The target is bacterial holo-[acyl-carrier-protein] synthase.

Target sequence: MLGCDIIEIERIEKSILKFGDNFLKHILSDNEIVLYNKRGKKAEFAAGRFAAKEAVSKALGTGIGIDYRFTDIEILPNEHGKPYVYLKSQKKENIEISISHSRMNAVAVCIIKEAE

Starting nanobody, numbered sequentially along the chain: QVQLQESGGGLVQAGGSLRLSCTVSGRIYSNSVTGWFRQAAGKGREFVAAMAWGSDFAYHTDSVKGRFTISKDSAKNTMYLQMNSLKPEDTAVYYCAHAKKFVFLPDESDYDNWGQGTQVTVSS

Predicted complex (target, then binder):
Amino acid sequence: MLGCDIIEIERIEKSILKFGDNFLKHILSDNEIVLYNKRGKKAEFAAGRFAAKEAVSKALGTGIGIDYRFTDIEILPNEHGKPYVYLKSQKKENIEISISHSRMNAVAVCIIKEAE
Amino acid sequence: QVQLQESGGGLVQAGGSLRLSCTVSGRIYSNSVTGWFRQAAGKGREFVAAMAWGSDFAYHTDSVKGRFTISKDSAKNTMYLQMNSLKPEDTAVYYCAHAKKFVFLPDESDYDNWGQGTQVTVSS
């Protein structure tokens, strides 16, 4: 199953500047906020996570807000920097995610692999 | 295409309450936003409140903060605006607006789909 999303970084940046932590805590989990802070509080990081969570939601085929909120979907790296997807804190190794940025946009692609 | 149907407007005395509803038909993505704008006679359209569908992130303009509350029912694809402690200056046509992608909530130009509007009249 496949999902994809793209977001303008500027929209995320404006929202961070206007709304601060109130915006961020509705998008990023506590663990992702720690990582955001360690990586310099970059709007592109938040935009990448936003795009990634939408890509995961599309690949799962879930309705709006029914099964997972954005904070229920975590994308955290291992020690080598490879991103792993967690749903409600459970690691999902069959879900692959890739995030890329240009100067203006963040894009993410999600693939859900069959177990067998 | 997304279609919007507003309801709940009407005439009310100052201090009263109304609840506006906006039902969004068509596909709604988790990063979509729905909100309310209003236009008083002879004035430009102004932002009131908006809320994201995939989170509880919401914003209310300062003049309605504490009196108006935006909320949603995701199972019914409906966005609500609860308007309490209404004042004559709240008299306007209220428009539901929807964006398929996340937008900077107050920015009218980022919303692509608009309802026909519902009149709210607050008498003194």
């Amino acid at each position: 199953m496949l999902g994809c999303d793209i977001i303008e970084i500027e929209r995320i940046e404006k929202s961070i500047l206007k709304f601060g932590d109130n915006f961020l805590k509705h998008i990023l989990s506590d663990n992702e906020i720690v990582l955001y802070n360690k990586r310099g509080k970059k709007a592109e990081f938040a935009a990448g996570r936003f795009a990634a969570k939408e890509a995961v939601s599309k690949a799962l085929g879930t309705g709006i807000g029914i099964d997972y909120r954005f904070t229920d979907i975590e994308i955290l790296p291992n020690e080598h920097g490879k991103p792993y997807v967690y749903l409600k804190s459970q690691k999902k190794e069959n879900i692959e995610i890739s995030i890329s940025h240009s100067r203006m946009n963040a894009v993410a692609v999600c693939i859900i692999k069959e177990a067998e | 295409q997304v279609q919007l149907q507003e309801s709940g407007g009407g005439l009310v005395q100052a201090g009263g309450s109304l609840r506006l509803s906006c039902t969004v038909s068509g596909r709604i993505y988790s990063n979509s936003v729905t909100g309310w704008f209003r236009q008083a006679a002879g004035k430009g359209r102004e932002f009131v409140a908006a809320m994201a569908w995939g989170s509880d992130f919401a914003y209310h303009t300062d003049s309605v903060k504490g009196r108006f509350t935006i909320s949603k029912d995701s199972a019914k694809n409906t966005m609500y605006l609860q308007m309490n402690s209404l004042k004559p200056e709240d008299t306007a046509v209220y428009y539901c607006a929807h964006a398929k992608k996340f937008v900077f909530l107050p920015d009218e130009s980022d919303y692509d789909n608009w309802g026909q509007g519902t009149q709210v009249t607050v008498s003194s």

All structures here are computed rather than measured, as is every judgment of whether a change helps or hurts binding.

Here's what N31V does to this binder: it lowers predicted affinity. In the binder's CDR1 loop, Asn31 hydrogen-bonds to target Asp5 and rests against Phe50 and Glu54. Valine touches target Glu54 and Phe70, but its side chain cannot form hydrogen bonds, which may be the cost beside these acidic residues. The starting design remains the reference, the best design so far.

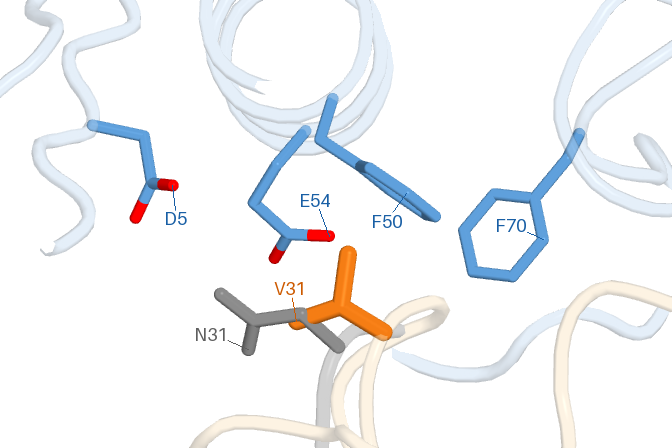
N31V, with the old side chain in gray, the new one in orange, and target Asp5, Phe50, Glu54 and Phe70 in blue. These views use one predicted model apiece and draw its polar contacts as dashes; the discussion ignores those that don't recur across predictions.

When you put V103F into the binder, predicted affinity for the target falls. Val103, in CDR3, only grazes target Arg11, while phenylalanine lies firmly against it. But the binder shifts, and its neighboring Phe102 loses a backbone hydrogen bond to that arginine. New salt bridges form elsewhere, apparently without repaying the cost of accommodating the ring.

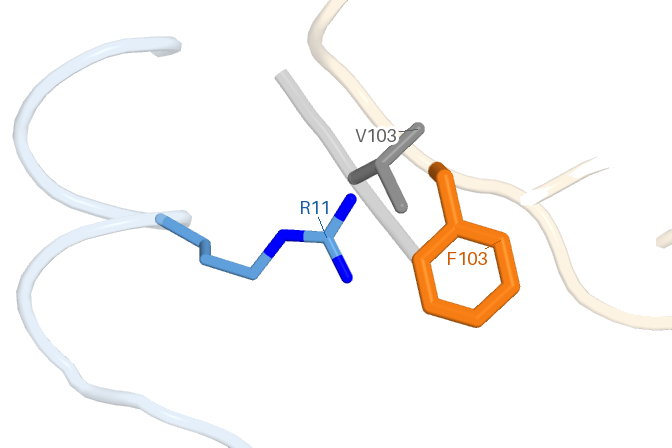
V103F beside target Arg11.

The computed binding call for K101F is a loss. Lys101 in CDR3 donates a hydrogen bond to the backbone of target Ile6. Phenylalanine has no donor to offer and instead sits against target Glu54 as the binder moves. An oily ring is probably a poor substitute for a positive amine in this acidic neighborhood.

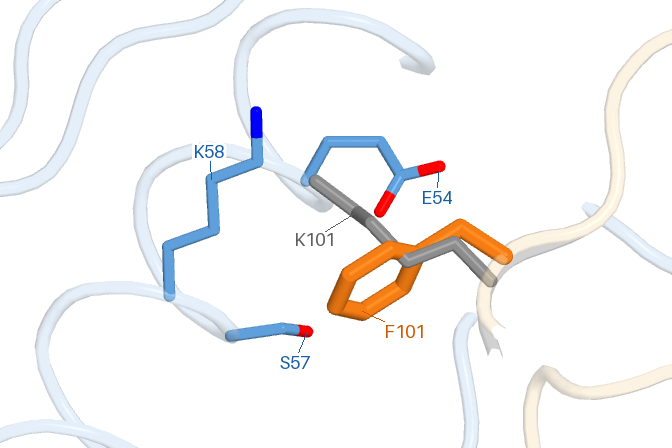
K101F near target Glu54, Ser57 and Lys58, with the old binder laid onto the new pose.

The verdict on K101W is reduced predicted binding. Tryptophan also gives up the bond to target Ile6, settling against Ser57. The binder shifts again, and its Gly54 loses a backbone hydrogen bond with target Phe70. Taken together, the two aromatic candidates suggest that this position benefits from lysine's flexible reach and charged tip.

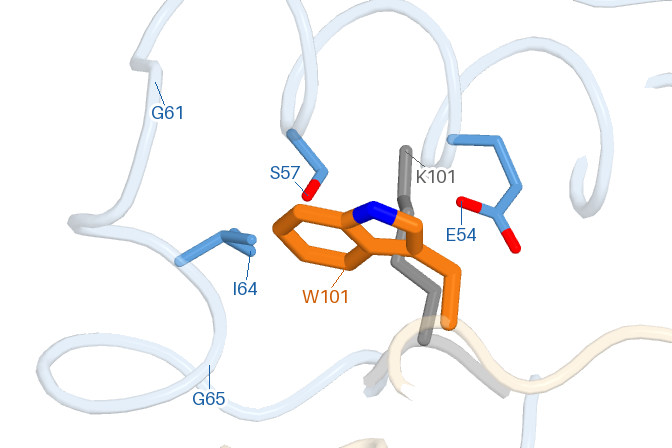
K101W near target Glu54, Ser57 and Ile64, with the old binder laid onto the new pose.

Relative to the reference, F104S is predicted to bind better. Phe104 in CDR3 leans on target Lys14, Ser15, Lys18 and Phe19, whereas serine merely brushes Ser15. With the ring gone, the binder repositions and CDR1 finds new partners in a target loop: binder Ile28 meets Ile66, and binder Tyr29 hydrogen-bonds to the backbone of Thr62. Despite its many contacts, the ring may have been obstructing a better overall fit. This candidate becomes the reference.

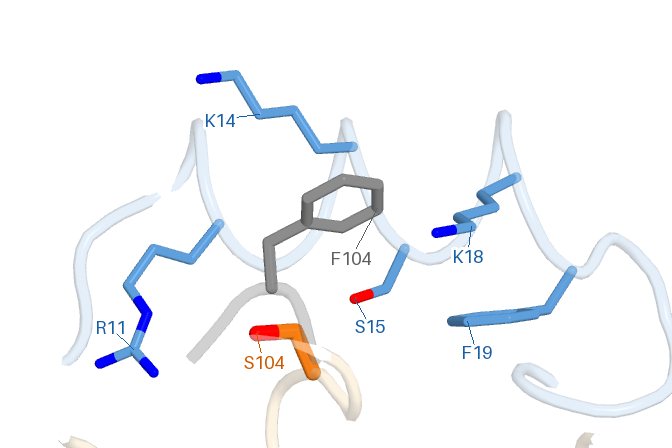
F104S with target Arg11, Lys14, Ser15, Lys18 and Phe19.

Given S104T, the model expects greatly diminished binding. Threonine adds just a methyl group, and it rests on target Arg11 where serine lightly touched Ser15. Across the interface, binder Ile28 and Tyr29 lose their new contacts with target Ile66 and Thr62. Even a little extra bulk at 104 seems enough to disturb that arrangement.

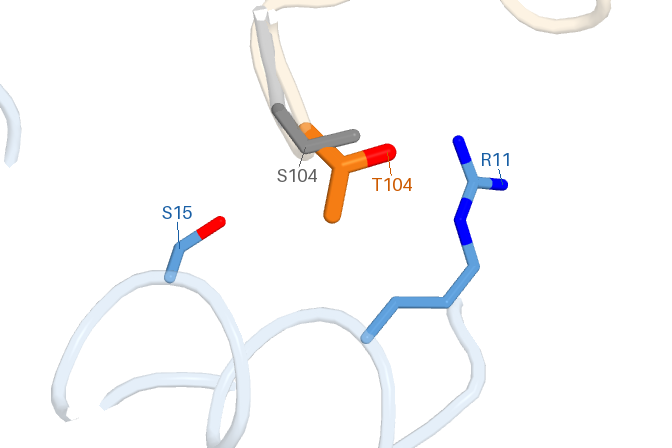
S104T beside target Arg11 and Ser15.

Here's what N31R does in the prediction: it lowers affinity. In the current reference, binder Asn31 hydrogen-bonds to target His26 and Glu54. Arginine makes a salt bridge with Glu54, bonds to Ser57 and lies along Arg69 and Phe70. That looks attractive locally, but binder Ile28 and Tyr29 let go of target Ile66 and Thr62, suggesting that the long side chain forces CDR1 to rearrange.

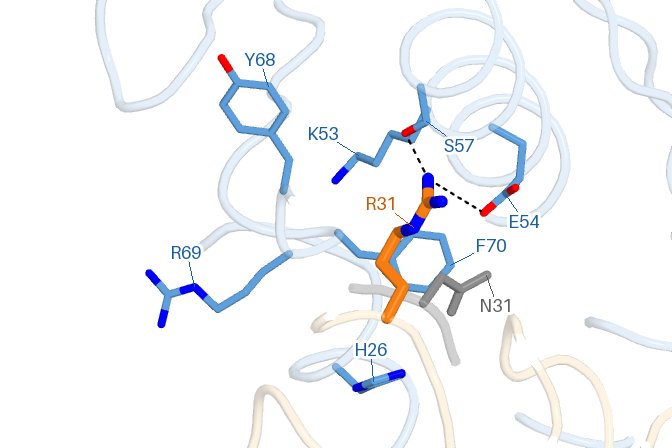
N31R among target His26, Glu54, Ser57, Arg69 and Phe70.

When you put S30I into the binder, modelled affinity rises. Ser30 in CDR1 touches target Ile64 and Arg69 and shares a backbone hydrogen bond with Ile64. Isoleucine nestles among target Ile64, Gly65, Tyr68, Phe70 and Ile73, a largely hydrophobic patch. Burying a branched hydrocarbon there plausibly outweighs the loss of binder Tyr29's bond to target Thr62. Binder Arg27 also gains a hydrogen bond to the backbone of target Gly61. S30I joins F104S in the reference.

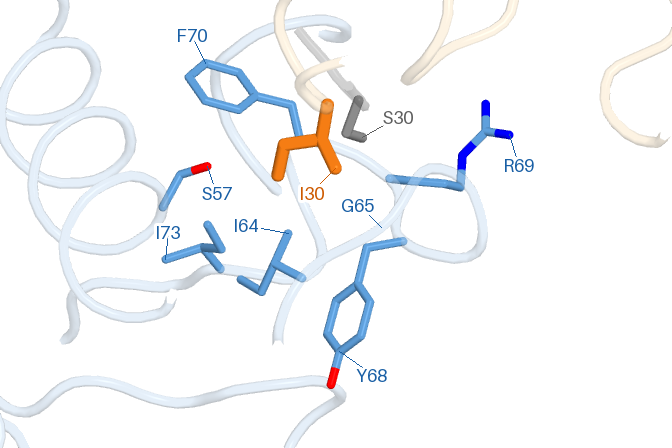
S30I among target Ile64, Gly65, Tyr68, Phe70 and Ile73.

The binding call for I30N is a large predicted loss. Asparagine abandons isoleucine's hydrophobic contacts and only skims target Gly65, Ile66 and Arg69. The backbone bond between binder Gly54 and target Phe70 disappears too. Since the two side chains are roughly similar in size, the result points to nonpolar character as what matters here.

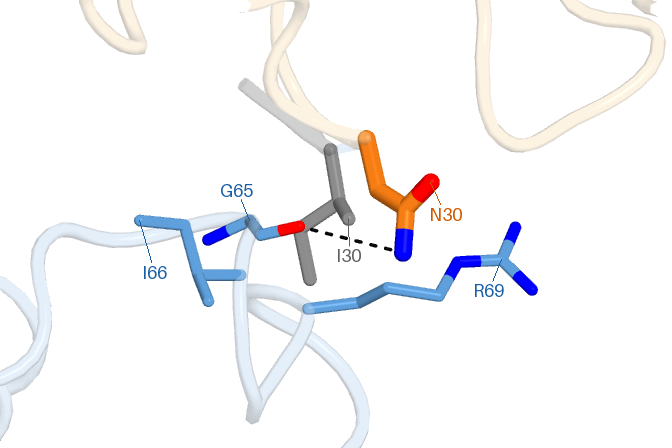
I30N near target Gly65, Ile66 and Arg69, with the old binder laid onto the new pose.

The computed verdict on F102N is reduced binding. Phe102 in CDR3 sits against the rings of target Phe23 and His26. Asparagine keeps neither contact and makes only a glancing one with target Phe50. A small polar amide probably cannot cover this aromatic surface as a ring does.

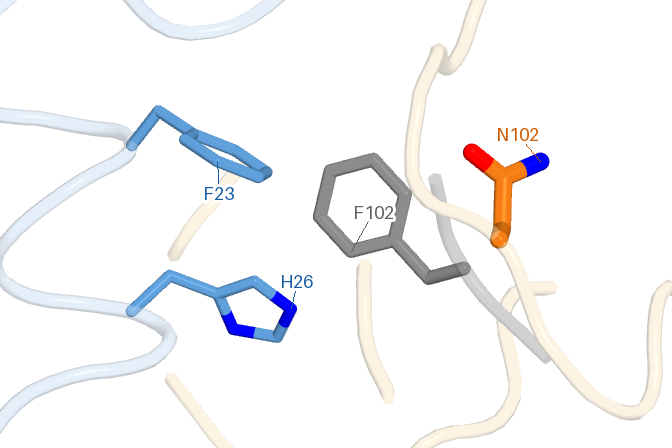
F102N beside target Phe23 and His26.

Relative to the reference, S104F+L105A is expected to bind worse. The restored Phe104 contacts target Phe19 and Phe23 and bonds through its backbone to Ser15. Binder Leu105 had no consistent partner, and alanine scarcely reaches target Ser15. Meanwhile, binder Phe102 loses target Phe23, so the two binder rings may compete for one surface. Because the replacements come together, neither can take the blame alone.

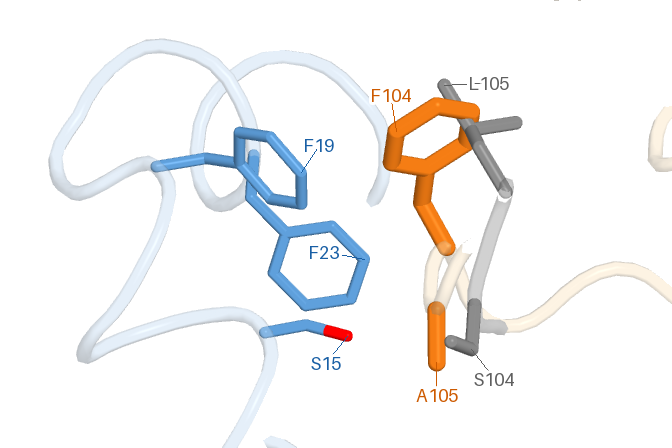
S104F+L105A with target Ser15, Phe19 and Phe23.

Given F102W, the model expects diminished binding. Tryptophan retains phenylalanine's contacts with target Phe23 and His26 and adds Ile27. Elsewhere, however, binder Ile30 loses target Ile73 and binder Val103 loses target Ile7. The larger ring may nudge other residues out of place, leaving phenylalanine the best fit of the side chains tried.

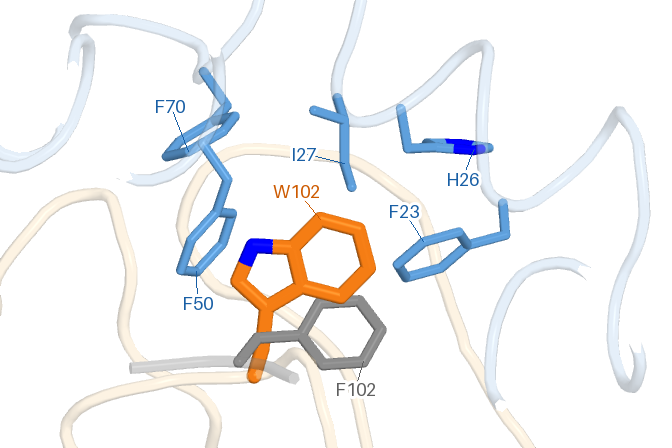
F102W among target Phe23, His26, Ile27, Phe50 and Phe70.

Here's what S104K does to this binder: it sharply lowers predicted affinity. Serine's light touch on target Ser15 gives way to a positive charge close to target Lys14. Binder Ile28 and Ile30 also lose hydrophobic contacts. Repulsion probably contributes, although neutral threonine and phenylalanine also fare worse than serine here, so size may be the common problem.

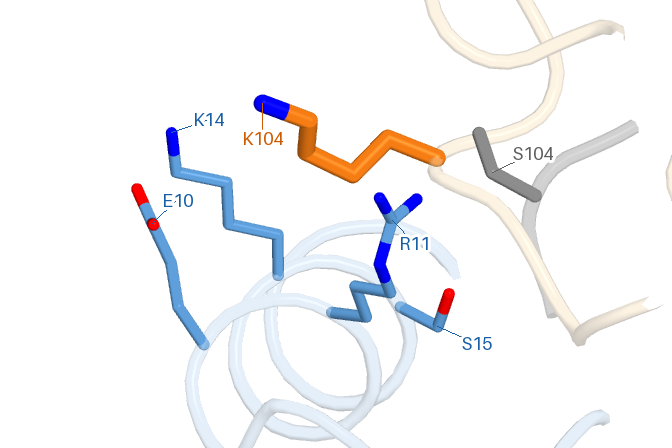
S104K near target Glu10, Arg11, Lys14 and Ser15.

When you put Y59M into the binder, computed affinity falls. Tyr59 in CDR2 rests against target Phe19, and so does methionine, so the local contacts do not explain the result. The binder as a whole shifts, however, and its Arg27, Ile28 and Ile30 lose their respective holds on target Gly61, Ile66 and Ile64.

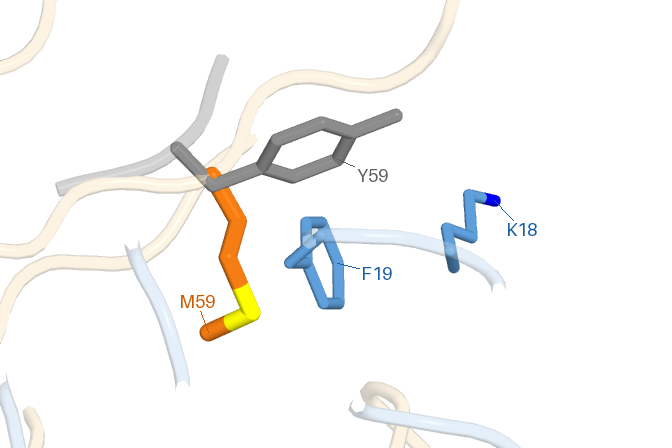
Y59M beside target Lys18 and Phe19.

The predicted binding call for N31S is a gain. Serine keeps asparagine's hydrogen bond to target Glu54 and its contact with Phe70, while giving up His26 and Phe50. The binder's aromatic residues pick those up: Phe57 reaches target His26, and Phe102 reaches target Phe50 and Ile27. Serine seems to supply the hydrogen bond that valine cannot, while leaving more room than asparagine or arginine. The reference now carries S30I+N31S+F104S.

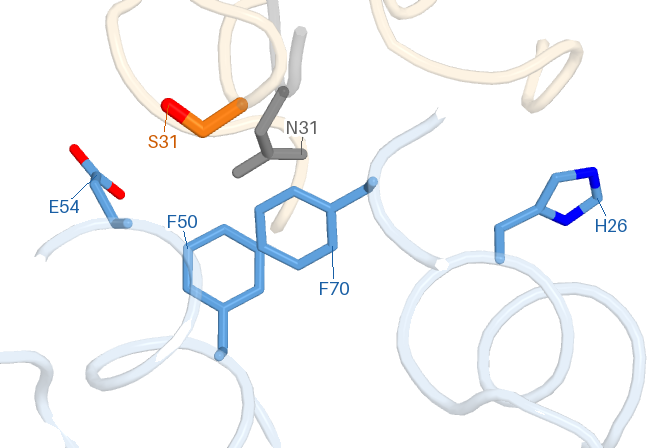
N31S with target His26, Phe50, Glu54 and Phe70.

The verdict on F57H is much weaker predicted binding. Phe57 in CDR2 spans target Phe19, Asn22, Phe23 and His26. Histidine stays beside Asn22 and His26 and even hydrogen-bonds to Asn22, but loses both target phenylalanines. The new polar bond appears to be poor compensation for that hydrophobic contact.

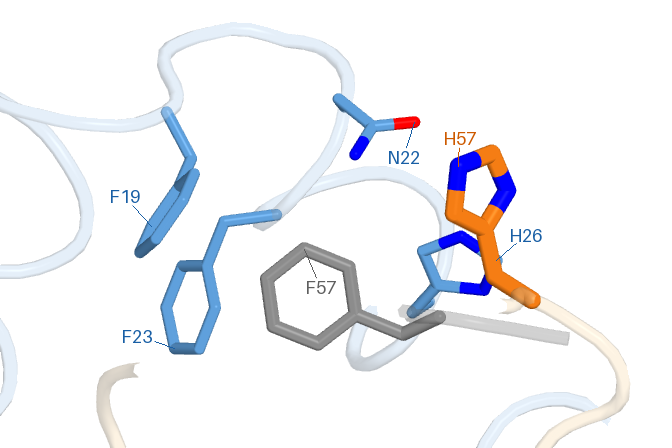
F57H against target Phe19, Asn22, Phe23 and His26.

Relative to the reference, K100R+D110Y is predicted to bind better. Both positions are in CDR3. Lys100 hardly reaches target Glu54, whereas arginine forms a salt bridge with it, despite coming close to the positive charge of target Lys58. Tyr110 trades aspartate's salt bridge with target Arg11 for close contact with that residue, and binder Val103 and Ser104 gain hydrogen bonds to the same arginine. Either replacement, or both, could account for the improvement, and the pair is kept.

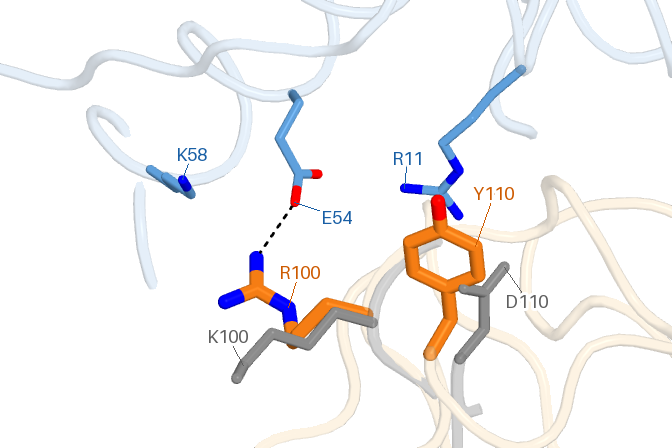
K100R+D110Y with target Arg11, Glu54 and Lys58.

The best design overall is S30I+N31S+K100R+F104S+D110Y. It is predicted to bind far better than the starting nanobody, and its interface is modelled with confidence.

Final sequence: QVQLQESGGGLVQAGGSLRLSCTVSGRIYISSVTGWFRQAAGKGREFVAAMAWGSDFAYHTDSVKGRFTISKDSAKNTMYLQMNSLKPEDTAVYYCAHARKFVSLPDESYYDNWGQGTQVTVSS

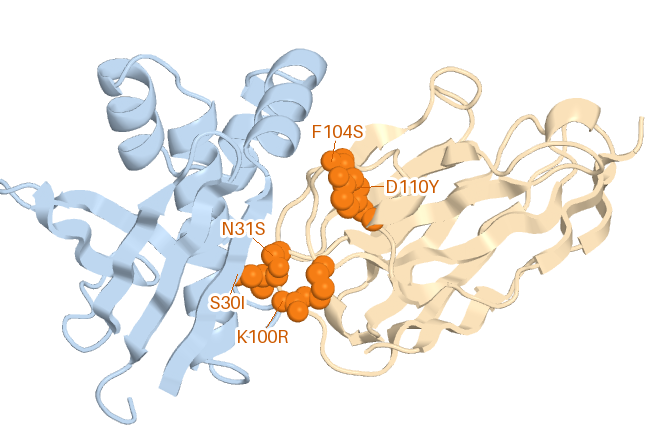
The whole final complex, with the target in pale blue, the binder in pale orange, and side chains that differ from the start as orange spheres.

So what does this target want from a binder? The predictions favor well-sized hydrophobic side chains in each binding loop. In CDR1, isoleucine at 30 fits against target Ile64, Tyr68 and Phe70. In CDR2, phenylalanine at 57 covers target Phe19 and Phe23, with tyrosine preferred to methionine at nearby 59. In CDR3, phenylalanine at 102 sits among target Phe23, His26, Ile27, Phe50 and Phe70.

Around these anchors, the predictions favor polar partners for the target's acidic residues: a small serine at 31 to hydrogen-bond with Glu54, and lysine at 101 to pair with Asp5. Arginine at 100 and tyrosine at 110 are favored as a pair, engaging target Glu54 and Arg11 respectively. Position 104 does best as serine, the smallest residue tried there.

The predictions argue against polar replacements at binder positions 30, 57 and 102, an oversized ring at 102, aromatic residues at 101 or 103, a nonpolar or long side chain at 31, and added bulk or positive charge at 104. Several losing candidates gain contacts at the replaced residue while shedding them elsewhere, so the side chains to look for are those that let all three loops sit on the target together.